The antibody covered a mostly helical patch on a bacterial HTH arsR-type domain-containing protein, where acidic side chains and arginines surrounded a central serine, histidine and methionine.

Target sequence: MATKAKSASPALTDLRALEQAAECLKTLAHPHRLRMVQMLLRGRYTVGELAEACGIASHMASEHLRLMQRCGFLTSEKDGRRAYYQVAEPHLADLMRCVEARFGG

Starting antibody Fv: VH: EVQLQESGPSLVKPSQTLSLTCSVTGDSVTDDDWSWIRKFPGNKLEYMGYIDERGRTYYHPSLKSRISITRDTSKNQYYLQLNSVTTEDTATYYCARHPLEYWGQGTSVTVSS VL: DIVLTQSPATLSVTPGDSVSLSCRASQSFDFGLHWYQQKSHESPRLLIKYATELVSGIPSRFSGSGSGTDFTLSINSVETEDFGMYFCQQPGEDYITFGGGTKLEIK

Predicted complex (target, then binder):
Amino acid sequence: MATKAKSASPALTDLRALEQAAECLKTLAHPHRLRMVQMLLRGRYTVGELAEACGIASHMASEHLRLMQRCGFLTSEKDGRRAYYQVAEPHLADLMRCVEARFGG
Amino acid sequence: EVQLQESGPSLVKPSQTLSLTCSVTGDSVTDDDWSWIRKFPGNKLEYMGYIDERGRTYYHPSLKSRISITRDTSKNQYYLQLNSVTTEDTATYYCARHPLEYWGQGTSVTVSS
Amino acid sequence: DIVLTQSPATLSVTPGDSVSLSCRASQSFDFGLHWYQQKSHESPRLLIKYATELVSGIPSRFSGSGSGTDFTLSINSVETEDFGMYFCQQPGEDYITFGGGTKLEIK
């Protein structure tokens, strides 16, 4: 007698998970935040260096970085009294590759 | 422990330049953003500006034509220079490390003839 | 520029009362707002950062709330050492600015 197997795979992502994803995507929806992610995927930079590359004041760069940290895209570590940020979300590189392919040269 | 101490004149004549020094211990002036803030009579605070770890400066727009913030890494000090002062520049001046968790004690400056 | 308007200008209370201090921004901004306390003859002290984050060493009777344009500092059961000036500060989409302050004084 054959037993019925149940599907384990959902067809669509749960709407509550998509609400969380939407909030995180809003965090990336800023040109300076996208630029900082590009740089952090390629190297290690101080907050001041990130600010300079974006043409903004250091305190604004710090605010942008903290926003991305709060949603889990970045982590920070201290080296002395400086905070350095690094990419924490392994799929962020894939997302940025798509952005660069569509809008980059 | 980070400590900041302001020093400079307590009395400056109108049209002169106000020059203040912040001496920092327990941290390096090349490792953070180092700020100047002032408190006017009547308890109003104004964020004047800072110098960052790369030596770039940020200034409040109302002061941009008169203000200069510099540093001396060998002495671990940073400085405020405010040109062409008037009696409206009478205030208590504070140095602080951004994001303003560490403040100096403040130094009172009177601009008067 | 973002203008921060604090109200009331003066708040007179008896120790043990619970109070709320208001800070209203002239326009919305993404970043949180900071709260400072300054007692007579002392330097300002950071209490709350990013609207809700209590700074290490600050008593738990202090809390912050709000977002967008409306922010509140709450003190549950005011103690005698809490009297003084309170300032909000926005970390700045344009420029770093402070509110005009609220004086918390004994009734």

Numbering runs sequentially along each chain, not by an antibody convention. The heavy chain faced target S58, H59 and the flanking E52, R81 and R82, while the light chain lay along the helix bearing E63, H64, R66 and L67. All structures and binding effects here were computed from models, not measured.

## Trial 1: heavy 58 and light 92

The form with heavy Y58→A and light G92→D was predicted to grip the target more tightly than the start, and became the running best. In CDR-H2, alanine gave up the tyrosine's packing on target H59, while the new CDR-L3 aspartate only grazed M60. Elsewhere, heavy D33 gained hydrogen bonds to the target's S58–H59 backbone and to H59 itself, as heavy Y50 released S58. That rearrangement may explain the gain, but neither edit was tested alone.

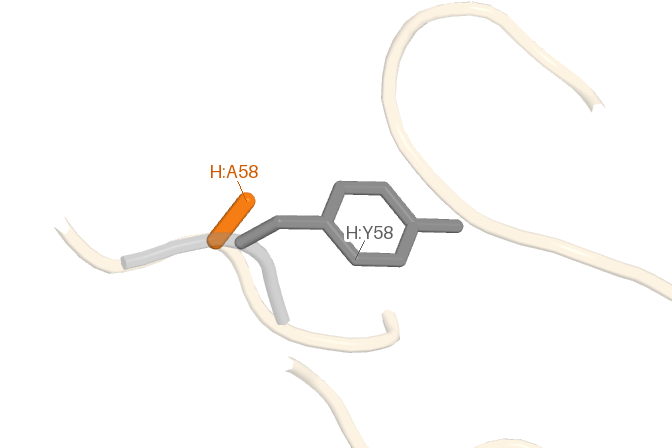
Heavy Y58→A, with the old binder laid onto the new pose, the old side chain gray and the new one orange; target residues, blue in these close-ups, are too distant to be drawn. The close-ups each come from a single predicted structure, whose polar contacts are dashed; a bond that most other predictions lack is treated as absent in the text.

## Trial 2: light 51

Light A51→E probably left the binder binding more tightly, by prediction, and was kept. The CDR-L2 alanine had made no steady contact, and glutamate only brushed target R70, though their opposite charges may have helped. Heavy R54 also traded a hydrogen bond to the target's I56 backbone for a salt bridge with E52.

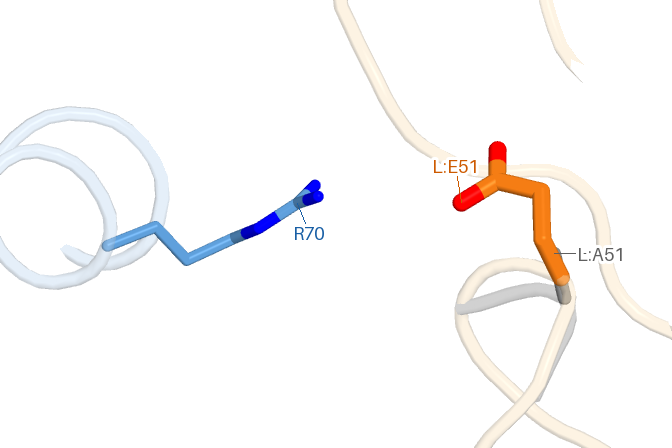
Light A51→E beside target R70.

## Trial 3: heavy 53 and light 91

Under heavy E53→L and light P91→L, the modelled interface became stronger, and both edits were carried forward. Heavy 53 went from hydrogen bonding with target S58 to packing against it. In CDR-L3, leucine rested on M60 and E63, which proline had scarcely reached. Added nonpolar contact plausibly outweighed a lost salt bridge between light D30 and target R33.

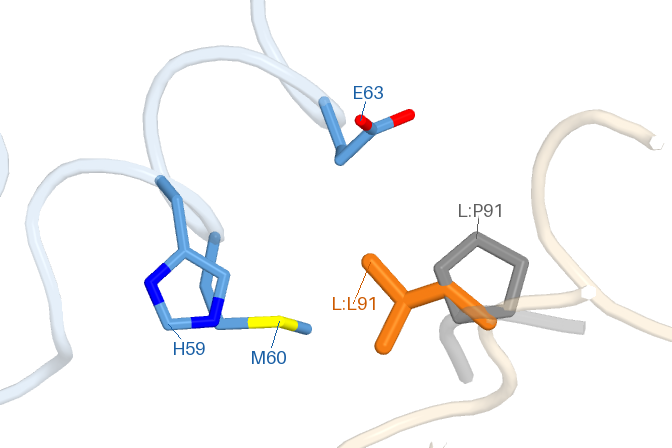
Light P91→L with target H59, M60 and E63.

## Trial 4: light 91

Light L91→Y came out as a predicted loss for binding against the running best. Tyrosine kept the contact with target E63 but lost M60. Its large, rigid ring may have fitted this spot less well than leucine did.

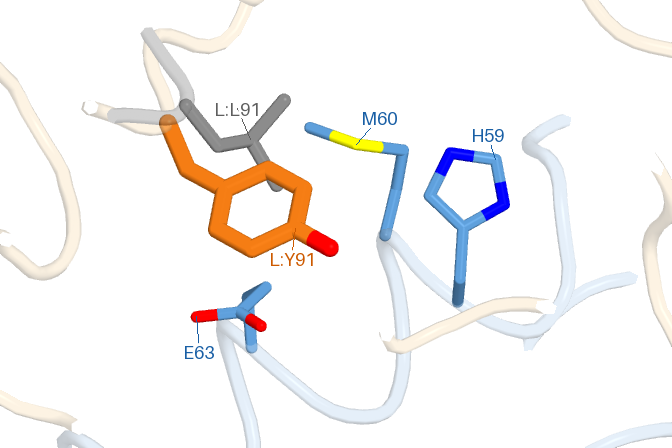
Light L91→Y with target H59, M60 and E63.

## Trial 5: heavy 33 and light 93

The form with heavy D33→Y and light E93→N was predicted to grip far less tightly. No reliable pose emerged, so its contacts were unknown. The CDR-H1 aspartate had been hydrogen bonded to target S58 and H59, whereas light E93 had merely skimmed M60, making the heavy edit the likelier cause.

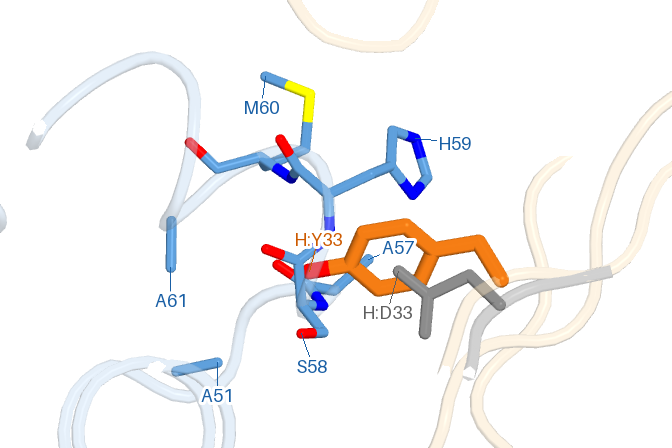
Heavy D33→Y, laid onto the earlier design's pose, near target A57, S58, H59 and M60.

## Trial 6: heavy 33

Heavy D33→Y alone left the binder with far weaker expected binding. Again the model could not place the antibody with confidence, so this edit was enough to cause a large loss. A bulky ring probably could not replace a short carboxylate tucked against the target's backbone.

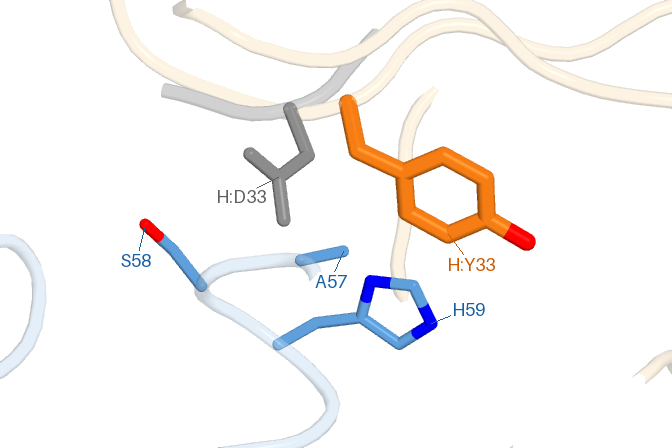
Heavy D33→Y near target A57, S58 and H59.

## Trial 7: heavy 31 and light 31

Under heavy D31→N and light F31→L, the computed interface became much weaker. Neutral asparagine gave up the aspartate's salt bridges with target R81 and R82. In CDR-L1, phenylalanine had covered M60, E63, H64 and L67, but leucine reached only E63 and H64. Either change could have hurt, and the return of light D30's bridge to target R33 did not compensate.

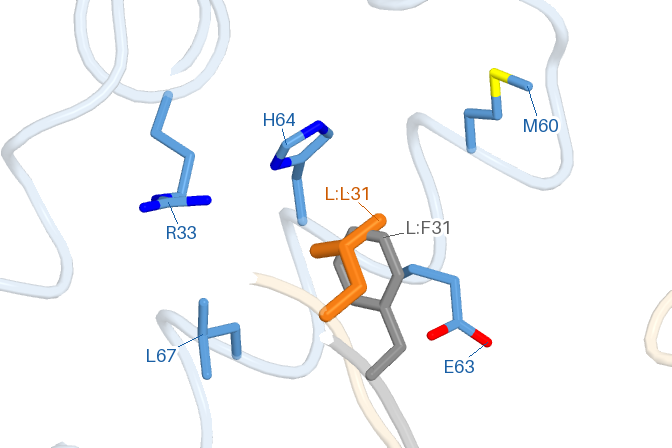
Light F31→L with target R33, M60, E63, H64 and L67.

## Trial 8: heavy 98

Heavy H98→D was, in the prediction, a loss for binding. Both side chains packed on target H59 from CDR-H3, but heavy D27 and D31 lost their salt bridges with R81. The added charge may have unsettled the neighbouring acidic loop, though the local contact explained little.

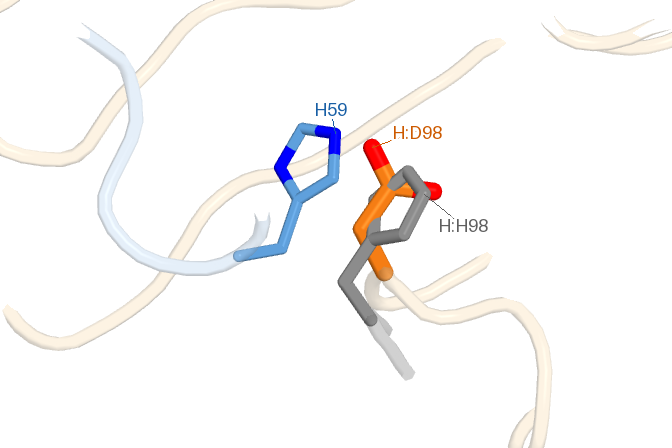
Heavy H98→D beside target H59.

## Trial 9: heavy 31 and light 93

The form with heavy D31→F and light E93→L was expected to hold the target less tightly. Phenylalanine leaned on target R81 but could not form the salt bridges to R81 and R82. Leucine made only glancing contact with H30, M60 and H64. Lost charge pairing was a plausible cause, though it was not isolated.

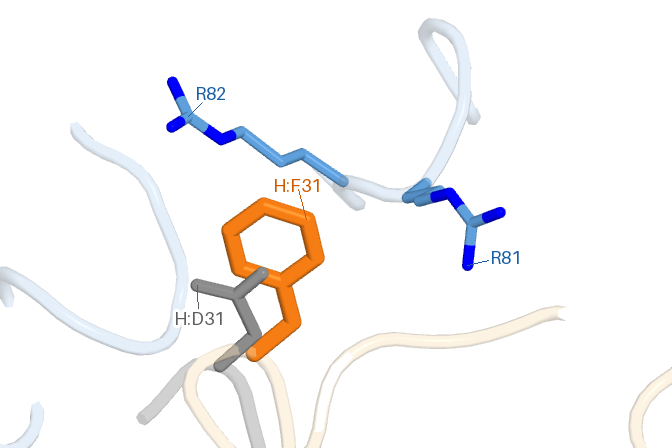
Heavy D31→F with target R81 and R82.

## Trial 10: light 31

Light F31→I left predicted binding much weaker. Isoleucine packed only on target E63, abandoning M60, H64 and L67. Light D30 bridged to target R33 and light Y50 hydrogen bonded to R66, without making up the difference. As with leucine, a smaller aliphatic group apparently could not span the helix face as the ring had.

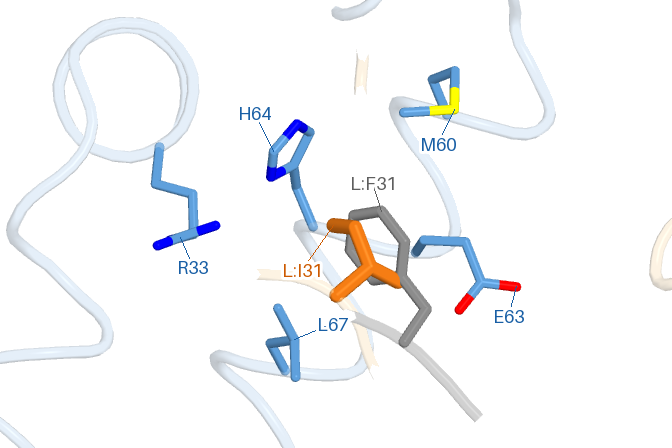
Light F31→I with target R33, M60, E63, H64 and L67.

## Trial 11: heavy 27 and light 91

Under heavy D27→T and light L91→R, the modelled interface weakened. Arginine kept the packing on target M60 and E63 and added a hydrogen bond to H59. Threonine, however, lost the CDR-H1 aspartate's salt bridge with R81, and heavy D31 lost its own. Those losses may have outweighed the new bond.

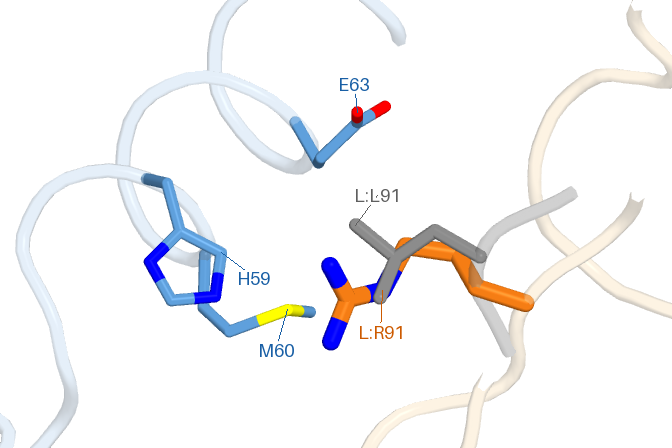
Light L91→R with target H59, M60 and E63.

## Trial 12: heavy 33

Heavy D33→N amounted to a large predicted loss for binding. Asparagine still touched target H59, but the hydrogen bonds to S58 and H59 vanished, as did heavy R56's salt bridge with target E52. Since asparagine is nearly aspartate's size, the site seemed to need the carboxylate itself.

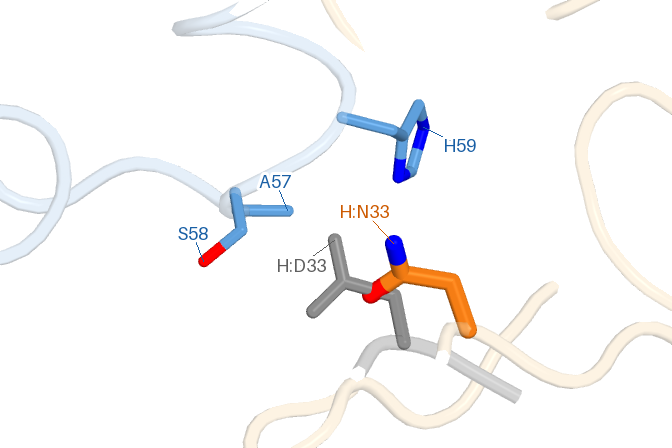
Heavy D33→N with target A57, S58 and H59.

## Trial 13: heavy 27 and heavy 50

The form with heavy D27→Y and heavy Y50→W had a looser predicted grip. In CDR-H2, tryptophan packed on target A57 and H59, just as tyrosine had. The clearer change was at heavy 27, where packing on R81 replaced a salt bridge, probably a poor exchange.

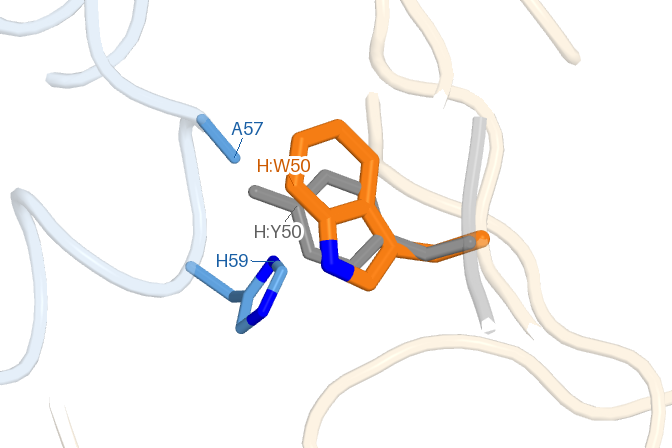
Heavy Y50→W with target A57 and H59.

## Trial 14: heavy 27 and light 50

Heavy D27→E with light Y50→E left the binder with weaker computed binding. Despite keeping its charge, the longer heavy E27 lost target R81, as did heavy D31. Light E50 bridged to target R66 and packed on R70, but the tyrosine's hydrogen bond and packing with E63 disappeared. Light E53 also lost its bridge to R66, so the new pair only replaced an old one.

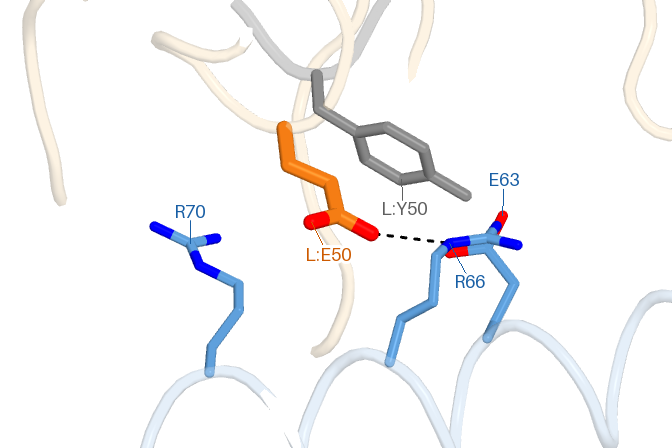
Light Y50→E with target E63, R66 and R70.

## Trial 15: heavy 31 and heavy 33

Under heavy D31→W and heavy D33→Y, the predicted interface became far weaker, with no trustworthy pose. The edits removed the carboxylates that had held target R81, R82, S58 and H59. Heavy D33→Y had done similar damage alone, so the tryptophan's effect remained unknown.

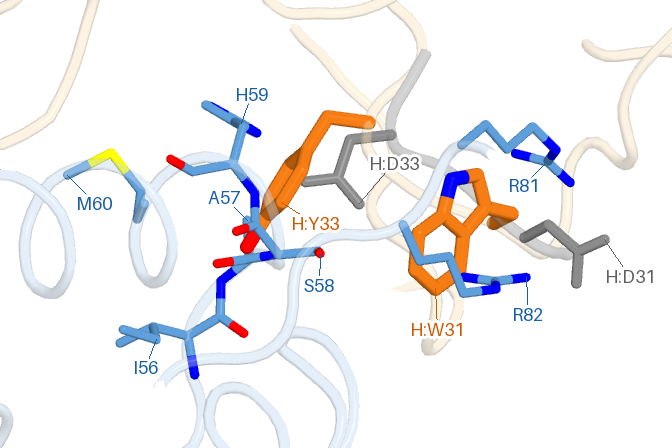
Heavy D31→W and D33→Y, laid onto the earlier design's pose, near target S58, H59, R81 and R82.

## Trial 16: light 91 and light 92

Light L91→S with light D92→G was roughly a non-event for predicted binding, and the running best stayed. Serine replaced packing on target M60 and E63 with a hydrogen bond to E63. Glycine grazed M60, where aspartate had by then made no steady contact. Light E93 gained a hydrogen bond to target H64, while heavy D31 lost its R81 bridge. These exchanges apparently balanced.

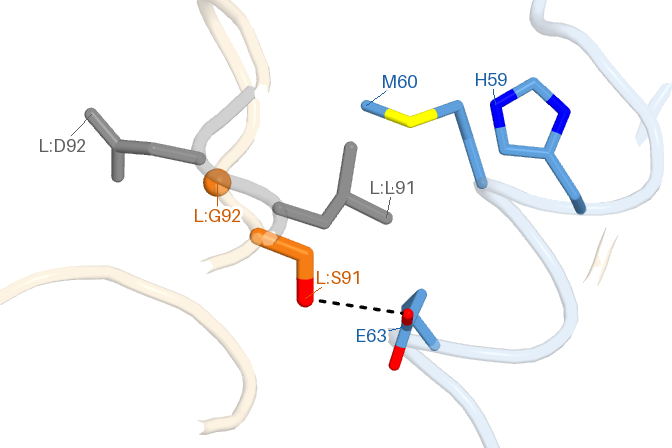
Light L91→S and D92→G with target H59, M60 and E63.

## What the predictions favored

The overall best design came from trial 3, carrying heavy E53→L and Y58→A with light A51→E, P91→L and G92→D. It was predicted to bind far better than the start, with moderate confidence in its interface.

Final sequence: VH: EVQLQESGPSLVKPSQTLSLTCSVTGDSVTDDDWSWIRKFPGNKLEYMGYIDLRGRTAYHPSLKSRISITRDTSKNQYYLQLNSVTTEDTATYYCARHPLEYWGQGTSVTVSS VL: DIVLTQSPATLSVTPGDSVSLSCRASQSFDFGLHWYQQKSHESPRLLIKYETELVSGIPSRFSGSGSGTDFTLSINSVETEDFGMYFCQQLDEDYITFGGGTKLEIK

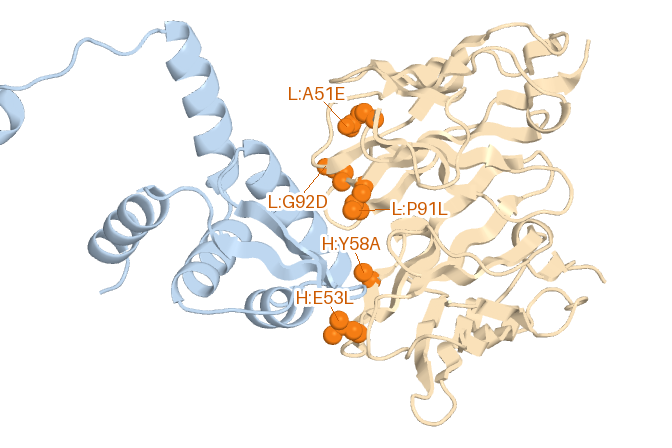
The final complex, with the target pale blue, the binder pale orange and side chains that differ from the start as orange spheres.

The predictions most clearly favored aspartate at heavy 33, hydrogen bonded to target S58 and H59, and phenylalanine at light 31, spread across M60, E63, H64 and L67. They strongly disfavored an amide or a bulky ring at the first, and a smaller aliphatic group at the second.

Around this core, they favored charge pairing: aspartates at heavy 27 and 31 toward target R81 and R82, although these were only ever edited in pairs of changes. The best model also set heavy R54 and R56 against target E52, and light Y50 and E53 against E63 and R66, with light E51 near R70. Light 91 accepted leucine, or serine alongside glycine at 92. Tyrosine there and aspartate at heavy 98 were further changes the predictions advised against.